A tryptophan on a helix of the target, a bacterial MaoC-like domain-containing protein, marks a largely nonpolar site that extends across neighboring helices to an exposed strand edge. The binder is an 81-residue minibinder. All structures here are models, and the effects on binding are computed estimates that no experiment has tested.

Target sequence: MSALPPIRIDAVEAAPMVVWVRAMNDDNPIHVDPAVADALGFGPRTVNPGPMNLAYAMNLLLAATPDRPIAAIEARFLGNVQSGDSVRAEGTQEGDTATLRLVRAEDGAVLVDAVARLRE

Starting binder sequence: MEKPEGVMLLKIKDKDGDEFEAFLVGYPDDDDDDDDKKKMKMKAIDIDGKEYNIKIEAIYDLDENTLKIDFDDDDFELLPI

Predicted structure:
């Protein structure tokens, strides 16, 4: 059992969410308009896209085990990341299995969890 | 376009050895015979909106509320960013 070195993002920035919207041609305003995100009940600030949330956790693993390709991942999206949130990617690895989480730093909420299988 | 700071991407190497950074995004597959497991197609799309031709199979398991992605294919490899 080995703890992966965690990676902290002190405040998720809103500007990268604009990049997502433009690249995806996504007209969902929750990623770029905090008044709309608030009105729809997601909270007072813009909402990060789920693929970027998962990528935080995946990049933690890839950086920690660069010699081990990922064979598979199973992930759940359990909560939203909003702009200004501090989040921490964390995980453990034992043998061919890594357990990954993205957590909100202020309250410890698990926003993404995942289990990855490594090969070689 | 240059990658703006803070955009969390995945680095991918394709079968020809070319490396690129992209969002990995899931879409429903049209041919779904099972309501508790939805077939998904994953696409790699970069910050300019370009889709890369890589084949990634996934399933969304409604009972487990879980996206299951299979990377065990010799057509691409995820790399440390």
């Amino acid at each position: 059992m080995s703890a992966l070195p965690p990676i902290r993002i002190d405040a998720v920035e809103a500007a990268p969410m604009v990049v997502w919207v433009r690249a995806m041609n996504d007209d969902n305003p929750i990623h770029v308009d905090p008044a709309v995100a608030d009105a729809l009940g997601f909270g007072p600030r813009t909402v990060n896209p789920g693929p970027m949330n998962l990528a935080y956790a995946m990049n933690l693993l890839l950086a920690a085990t660069p010699d081990r390709p990922i064979a598979a991942i199973e992930a759940r999206f359990l909560g939203n990341v909003q702009s200004g949130d501090s989040v921490r990617a964390e995980g453990t690895q034992e043998g061919d299995t890594a357990t990954l989480r993205l957590v909100r730093a202020e309250d410890g909420a698990v926003l993404v969890d995942a289990v990855a299988r490594l090969r070689e | 376009m240059e990658k703006p700071e803070g955009v969390m991407l995945l680095k991918i190497k394709d079968k020809d050895g070319d490396e690129f950074e992209a969002f990995l995004v899931g879409y429903p597959d049209d041919d779904d015979d099972d309501d508790d497991k939805k077939k998904m197609k994953m696409k790699a799309i970069d910050i300019d909106g370009k889709e890369y031709n890589i084949k990634i199979e996934a399933i969304y398991d409604l009972d487990e509320n879980t996206l299951k992605i299979d990377f065990d294919d010799d057509d691409f490899e995820l790399l440390p960013i």

Initially, binder Phe23 and Val25 lie against target Trp20. The binder's N-terminal loop covers target Pro16, Val19 and the helix bearing Asn59, while its C-terminal tail rests near target Leu62. Binder Leu67 to Asp72 pair through the backbone with target Ala71 to Ala75. Every replacement is made in the binder, and each mutant is compared with the template, the best design up to that point.

For valine 7 to leucine, the predicted binding verdict is neutral. The longer loop side chain keeps its contacts with target Pro16 and Val19 and also reaches Met52. This extra nonpolar contact apparently adds little, and the template stays.

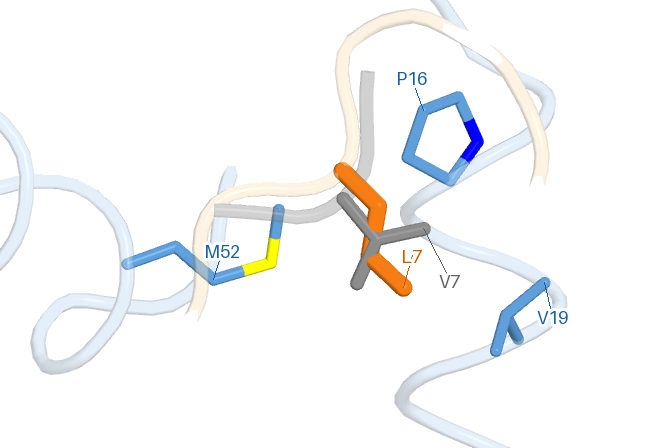
Valine 7 to leucine beside target Pro16, Val19 and Met52, with the old side chain gray, the new one orange and target residues blue. In every panel, a dashed line is a polar contact in that particular model; the text counts only contacts that most of the models share.

Leucine 78 to isoleucine with proline 80 to serine leaves a much weaker predicted binder. Strand residue Leu78 and loop residue Pro80 both rest on target Leu62, with Pro80 also meeting Pro66, whereas their replacements only graze the target. The pose shifts toward target Phe77, and binder Met8 loses its helix contacts. Altered branching or a smaller, polar side chain could each loosen the tail.

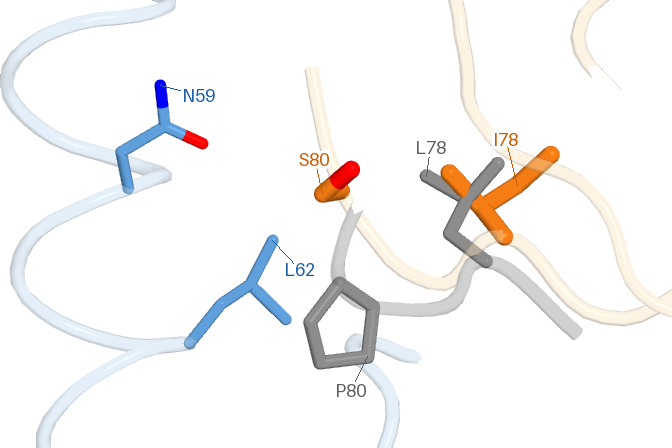
Leucine 78 to isoleucine and proline 80 to serine near target Asn59 and Leu62, with the old binder overlaid on the new pose.

If the binder acquires tyrosine 27 to alanine, the complex is expected to be about as stable as before. This strand tyrosine only brushes target Met24 and alanine makes no lasting contact, so the ring seems dispensable. The template stays.

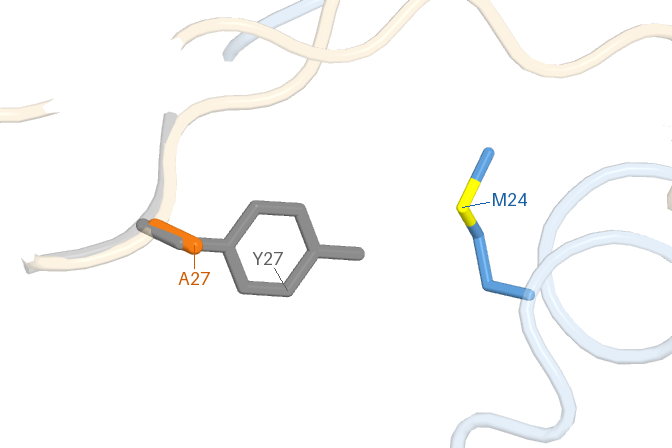
Tyrosine 27 to alanine near target Met24.

Modeled together, valine 7 to leucine and isoleucine 81 to proline look like an upgrade. Terminal Ile81 meets only target Asn59, while proline also fits against Leu62 and Ala63. Binder Leu7 now contacts only target Pro16, and binder Pro4 gains Ala15 and Pro16. Since Leu7 alone is neutral, the compact proline ring probably helps, by itself or jointly. Both replacements enter the template.

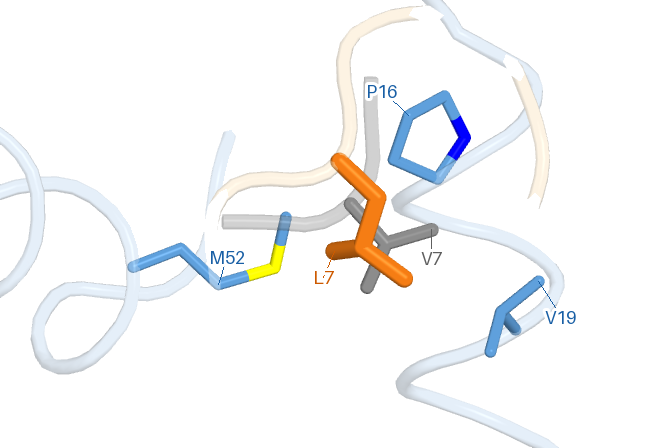
Valine 7 to leucine with target Pro16, Val19 and Met52.

Carrying leucine 79 to isoleucine, the binder is essentially unchanged in predicted binding. Either loop side chain merely skims target Leu62, so branching probably matters little here. The template retains leucine.

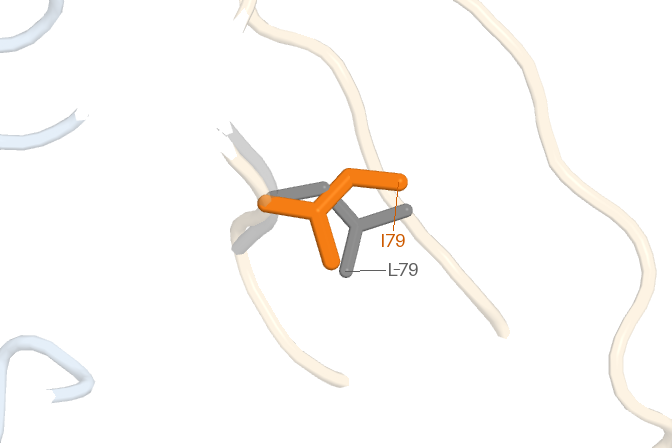
Leucine 79 to isoleucine, with no target residue near enough to draw.

Glutamate 5 to phenylalanine with leucine 9 to phenylalanine is predicted to weaken binding greatly. In the N-terminal loop, Phe5 loses the glutamate's faint contact with target Glu13 and Pro16. Phe9 keeps the backbone hydrogen bond to target Asn59 and adds Met52, but binder Pro4 comes away from target Ala15, Pro16 and Val19. The bulky rings may rearrange the loop.

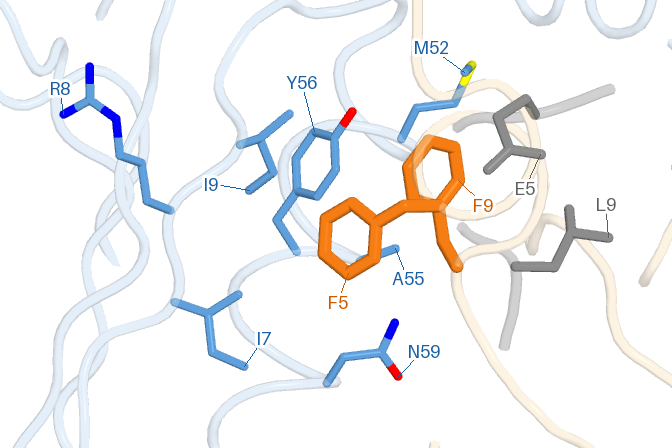
Phenylalanine replacements at binder positions 5 and 9, with target residues including Met52, Ala55, Tyr56 and Asn59.

For phenylalanine 23 to leucine with glutamate 64 to tryptophan, the computed verdict is strongly unfavorable. Strand residue Leu23 keeps target Trp20 and Met52 but trades Ala23 for Pro51. Trp64 removes a like-charge approach between its loop and target Glu74, yet finds no steady partner. Losing the aromatic ring at 23 may be costly, although this pair cannot separate the effects.

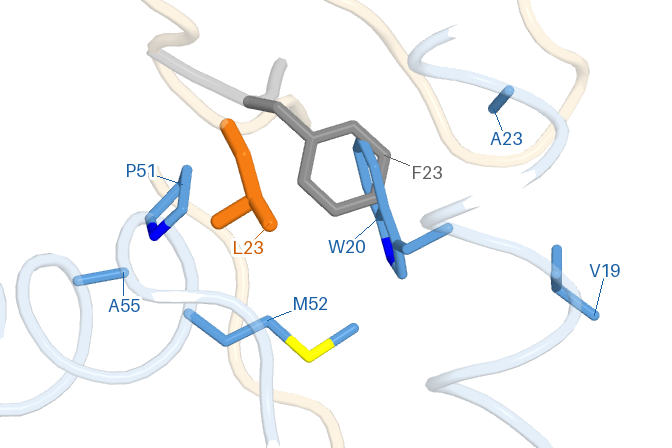
Phenylalanine 23 to leucine amid target Val19, Trp20, Ala23, Pro51, Met52 and Ala55.

Glutamate 5 to phenylalanine alone leaves a far weaker binder in the model. Only the slight contact with target Glu13 and Pro16 disappears, which hardly explains so large a loss. This replacement could nevertheless account for the earlier result with Phe9.

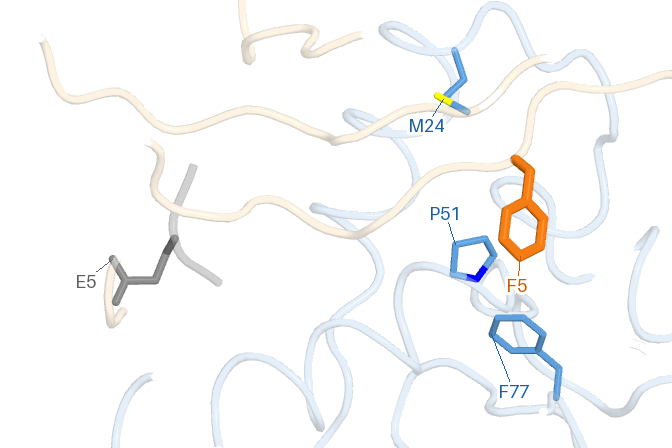
Glutamate 5 to phenylalanine with target Met24, Pro51 and Phe77, the old binder overlaid on the new pose.

Assuming the binder acquires phenylalanine 23 to isoleucine, the complex is predicted to be less stable. Isoleucine keeps target Trp20 and gains Pro51 but loses Ala23 and Met52, while binder Ile45 leaves target Met24. A flat aromatic ring seems to span this patch better than a branched aliphatic group.

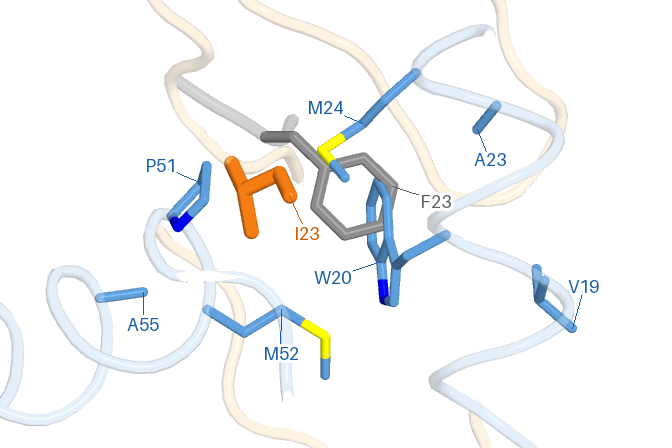
Phenylalanine 23 to isoleucine among target residues including Trp20, Ala23, Pro51 and Met52.

Checked computationally, methionine 8 to proline with proline 81 to leucine looks like a downgrade. Loop residue Pro8 keeps target Tyr56 and exchanges Asn59 for Met52 and Ala55. Leu81 retains target Asn59 but gives up Leu62 and Ala63, and binder Pro4 loses target Ala15. Either end of the chain could be responsible.

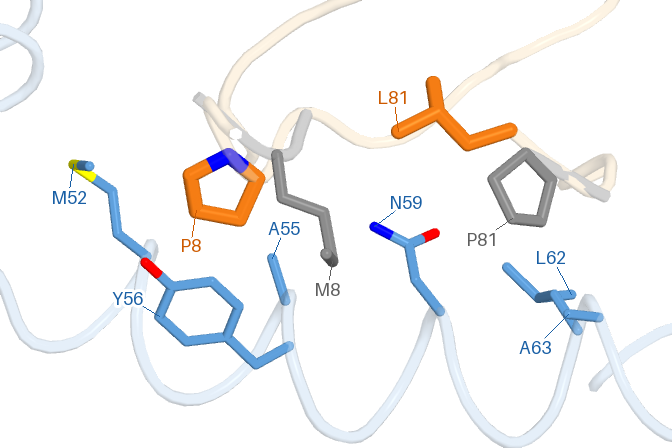
Methionine 8 to proline and proline 81 to leucine along target Met52, Ala55, Tyr56, Asn59, Leu62 and Ala63.

With glutamate 5 to arginine and valine 25 to leucine, the binder is severely impaired in predicted binding. Arg5 still only grazes target Glu13 and Pro16, despite a charge complementary to Glu13, and strand residue Leu25 still lies on target Trp20 and Met24. The unchanged contacts leave the loss unexplained.

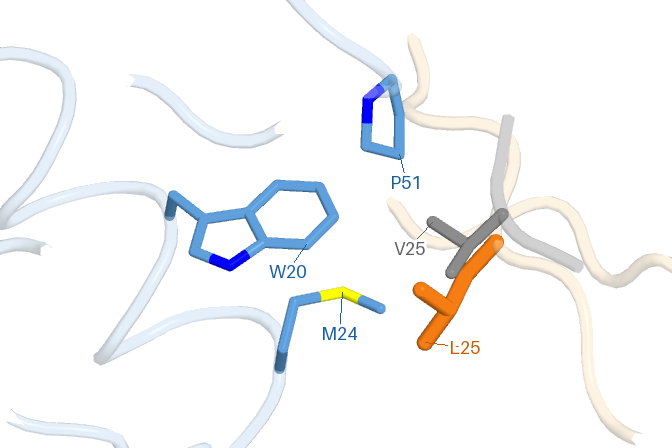
Valine 25 to leucine beside target Trp20, Met24 and Pro51.

Proline 80 to glycine is predicted to weaken binding sharply. The contact with target Pro66 vanishes, leaving a faint touch on Leu62. Binder Leu9 loses its hydrogen bond to target Asn59, and new contacts at target Phe77 do not compensate. As with serine here, losing the ring probably costs both nonpolar surface and backbone rigidity.

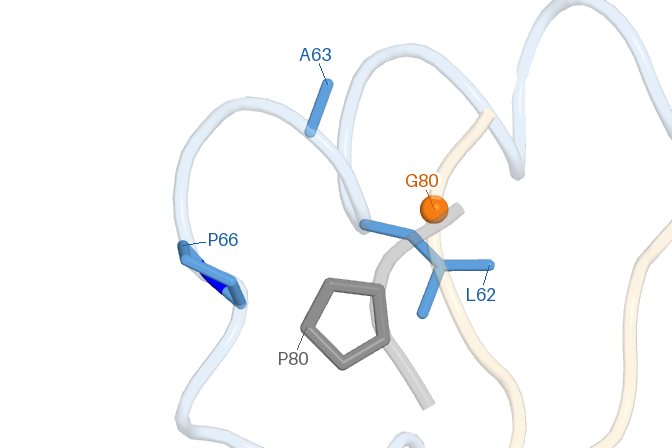
Proline 80 to glycine near target Leu62, Ala63 and Pro66.

For glycine 26 to proline, the modeled binding verdict is favorable. Glycine has no steady target contact, and proline only brushes target Pro51. So small a contact explains little; proline may instead stiffen the strand carrying binder Phe23 and Val25. Pro26 joins the template.

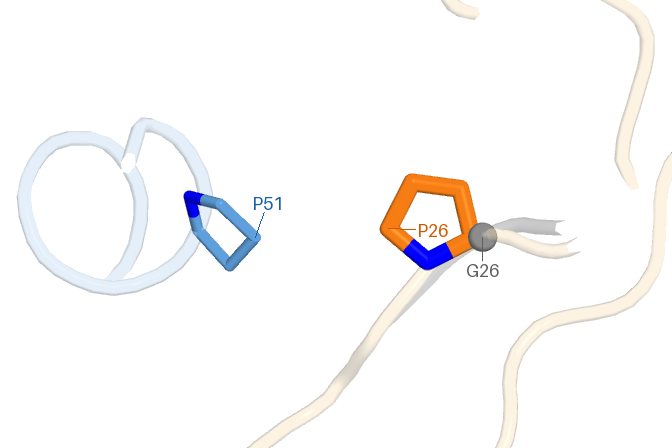
Glycine 26 to proline beside target Pro51.

Methionine 8 to proline with leucine 79 to isoleucine leaves a weaker predicted binder. Pro8 adds target Met52 and Ala55 to the methionine's contact with Tyr56, but binder Pro4 again loses target Ala15. Ile79 still skims target Leu62 and was neutral on an earlier template, which points toward Pro8.

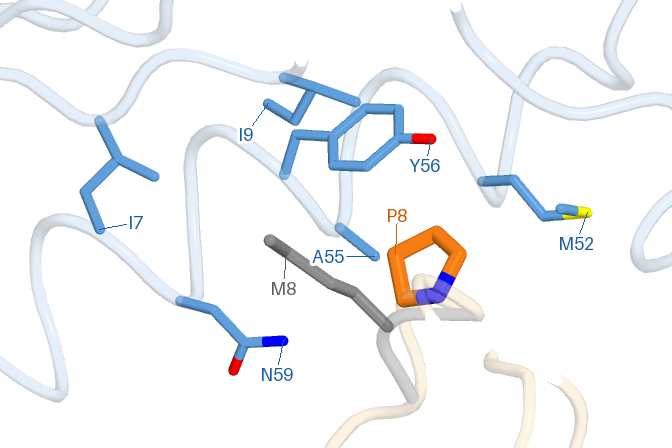
Methionine 8 to proline with target residues including Met52, Ala55, Tyr56 and Asn59.

Should the binder acquire methionine 8 to proline and aspartate 33 to glutamate, the complex is expected to be less stable. Neither acidic loop residue holds a target contact, while Pro8 repeats its contacts and binder Pro4 again leaves target Ala15. Although never tested alone, proline at 8 plausibly forces an unsuitable loop shape.

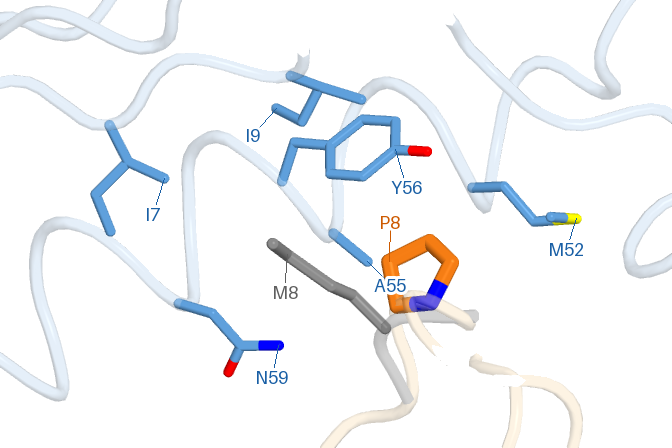
Methionine 8 to proline near target Ile7, Ile9, Met52, Ala55, Tyr56 and Asn59.

In the model, leucine 9 to phenylalanine with phenylalanine 23 to isoleucine looks like a downgrade. Phe9 keeps its hydrogen bond to target Asn59 and reaches Pro16, while Ile23 loses target Ala23. The pose shifts, bringing binder Glu5 close to the like-charged target Glu13. Ile23 was already unfavorable alone, so the role of Phe9 remains unclear.

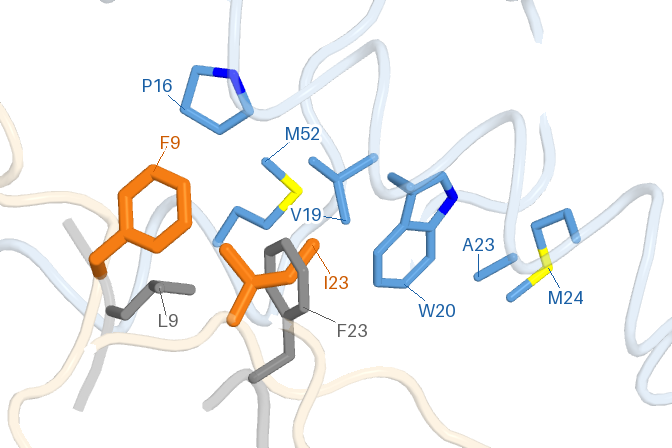
Leucine 9 to phenylalanine and phenylalanine 23 to isoleucine with target Pro16, Val19, Trp20, Ala23, Met24 and Met52.

The best design overall carries valine 7 to leucine, glycine 26 to proline and isoleucine 81 to proline. It is predicted to bind far better than the starting binder, with a confidently modeled interface.

Final binder sequence: MEKPEGLMLLKIKDKDGDEFEAFLVPYPDDDDDDDDKKKMKMKAIDIDGKEYNIKIEAIYDLDENTLKIDFDDDDFELLPP

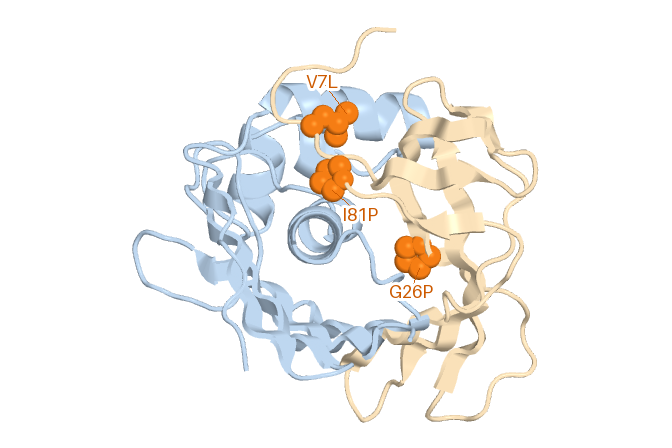
The final complex, with the target pale blue, the binder pale orange and side chains differing from the start as orange spheres.

For this target, the predictions favor an aromatic ring at binder position 23 against target Trp20 and Met52, with valine retained at 25 and proline at 26. They also favor prolines at binder positions 80 and 81, covering target Pro66, Leu62 and Ala63, beside a retained Leu78. In the binder's N-terminal loop, they favor keeping Glu5 and Met8, with valine or leucine at 7.

The modeled interface further rests on features never varied: the backbone pairing with the target strand, binder Phe71 against target Met58 and Ile73, and the salt bridge from binder Asp72 to target Arg119. Binder positions 27 and 79 appear tolerant. The predictions argue against phenylalanine at 5, aliphatic side chains at 23 and flexible residues at 80, and probably against proline at 8, even though it touches more of the target.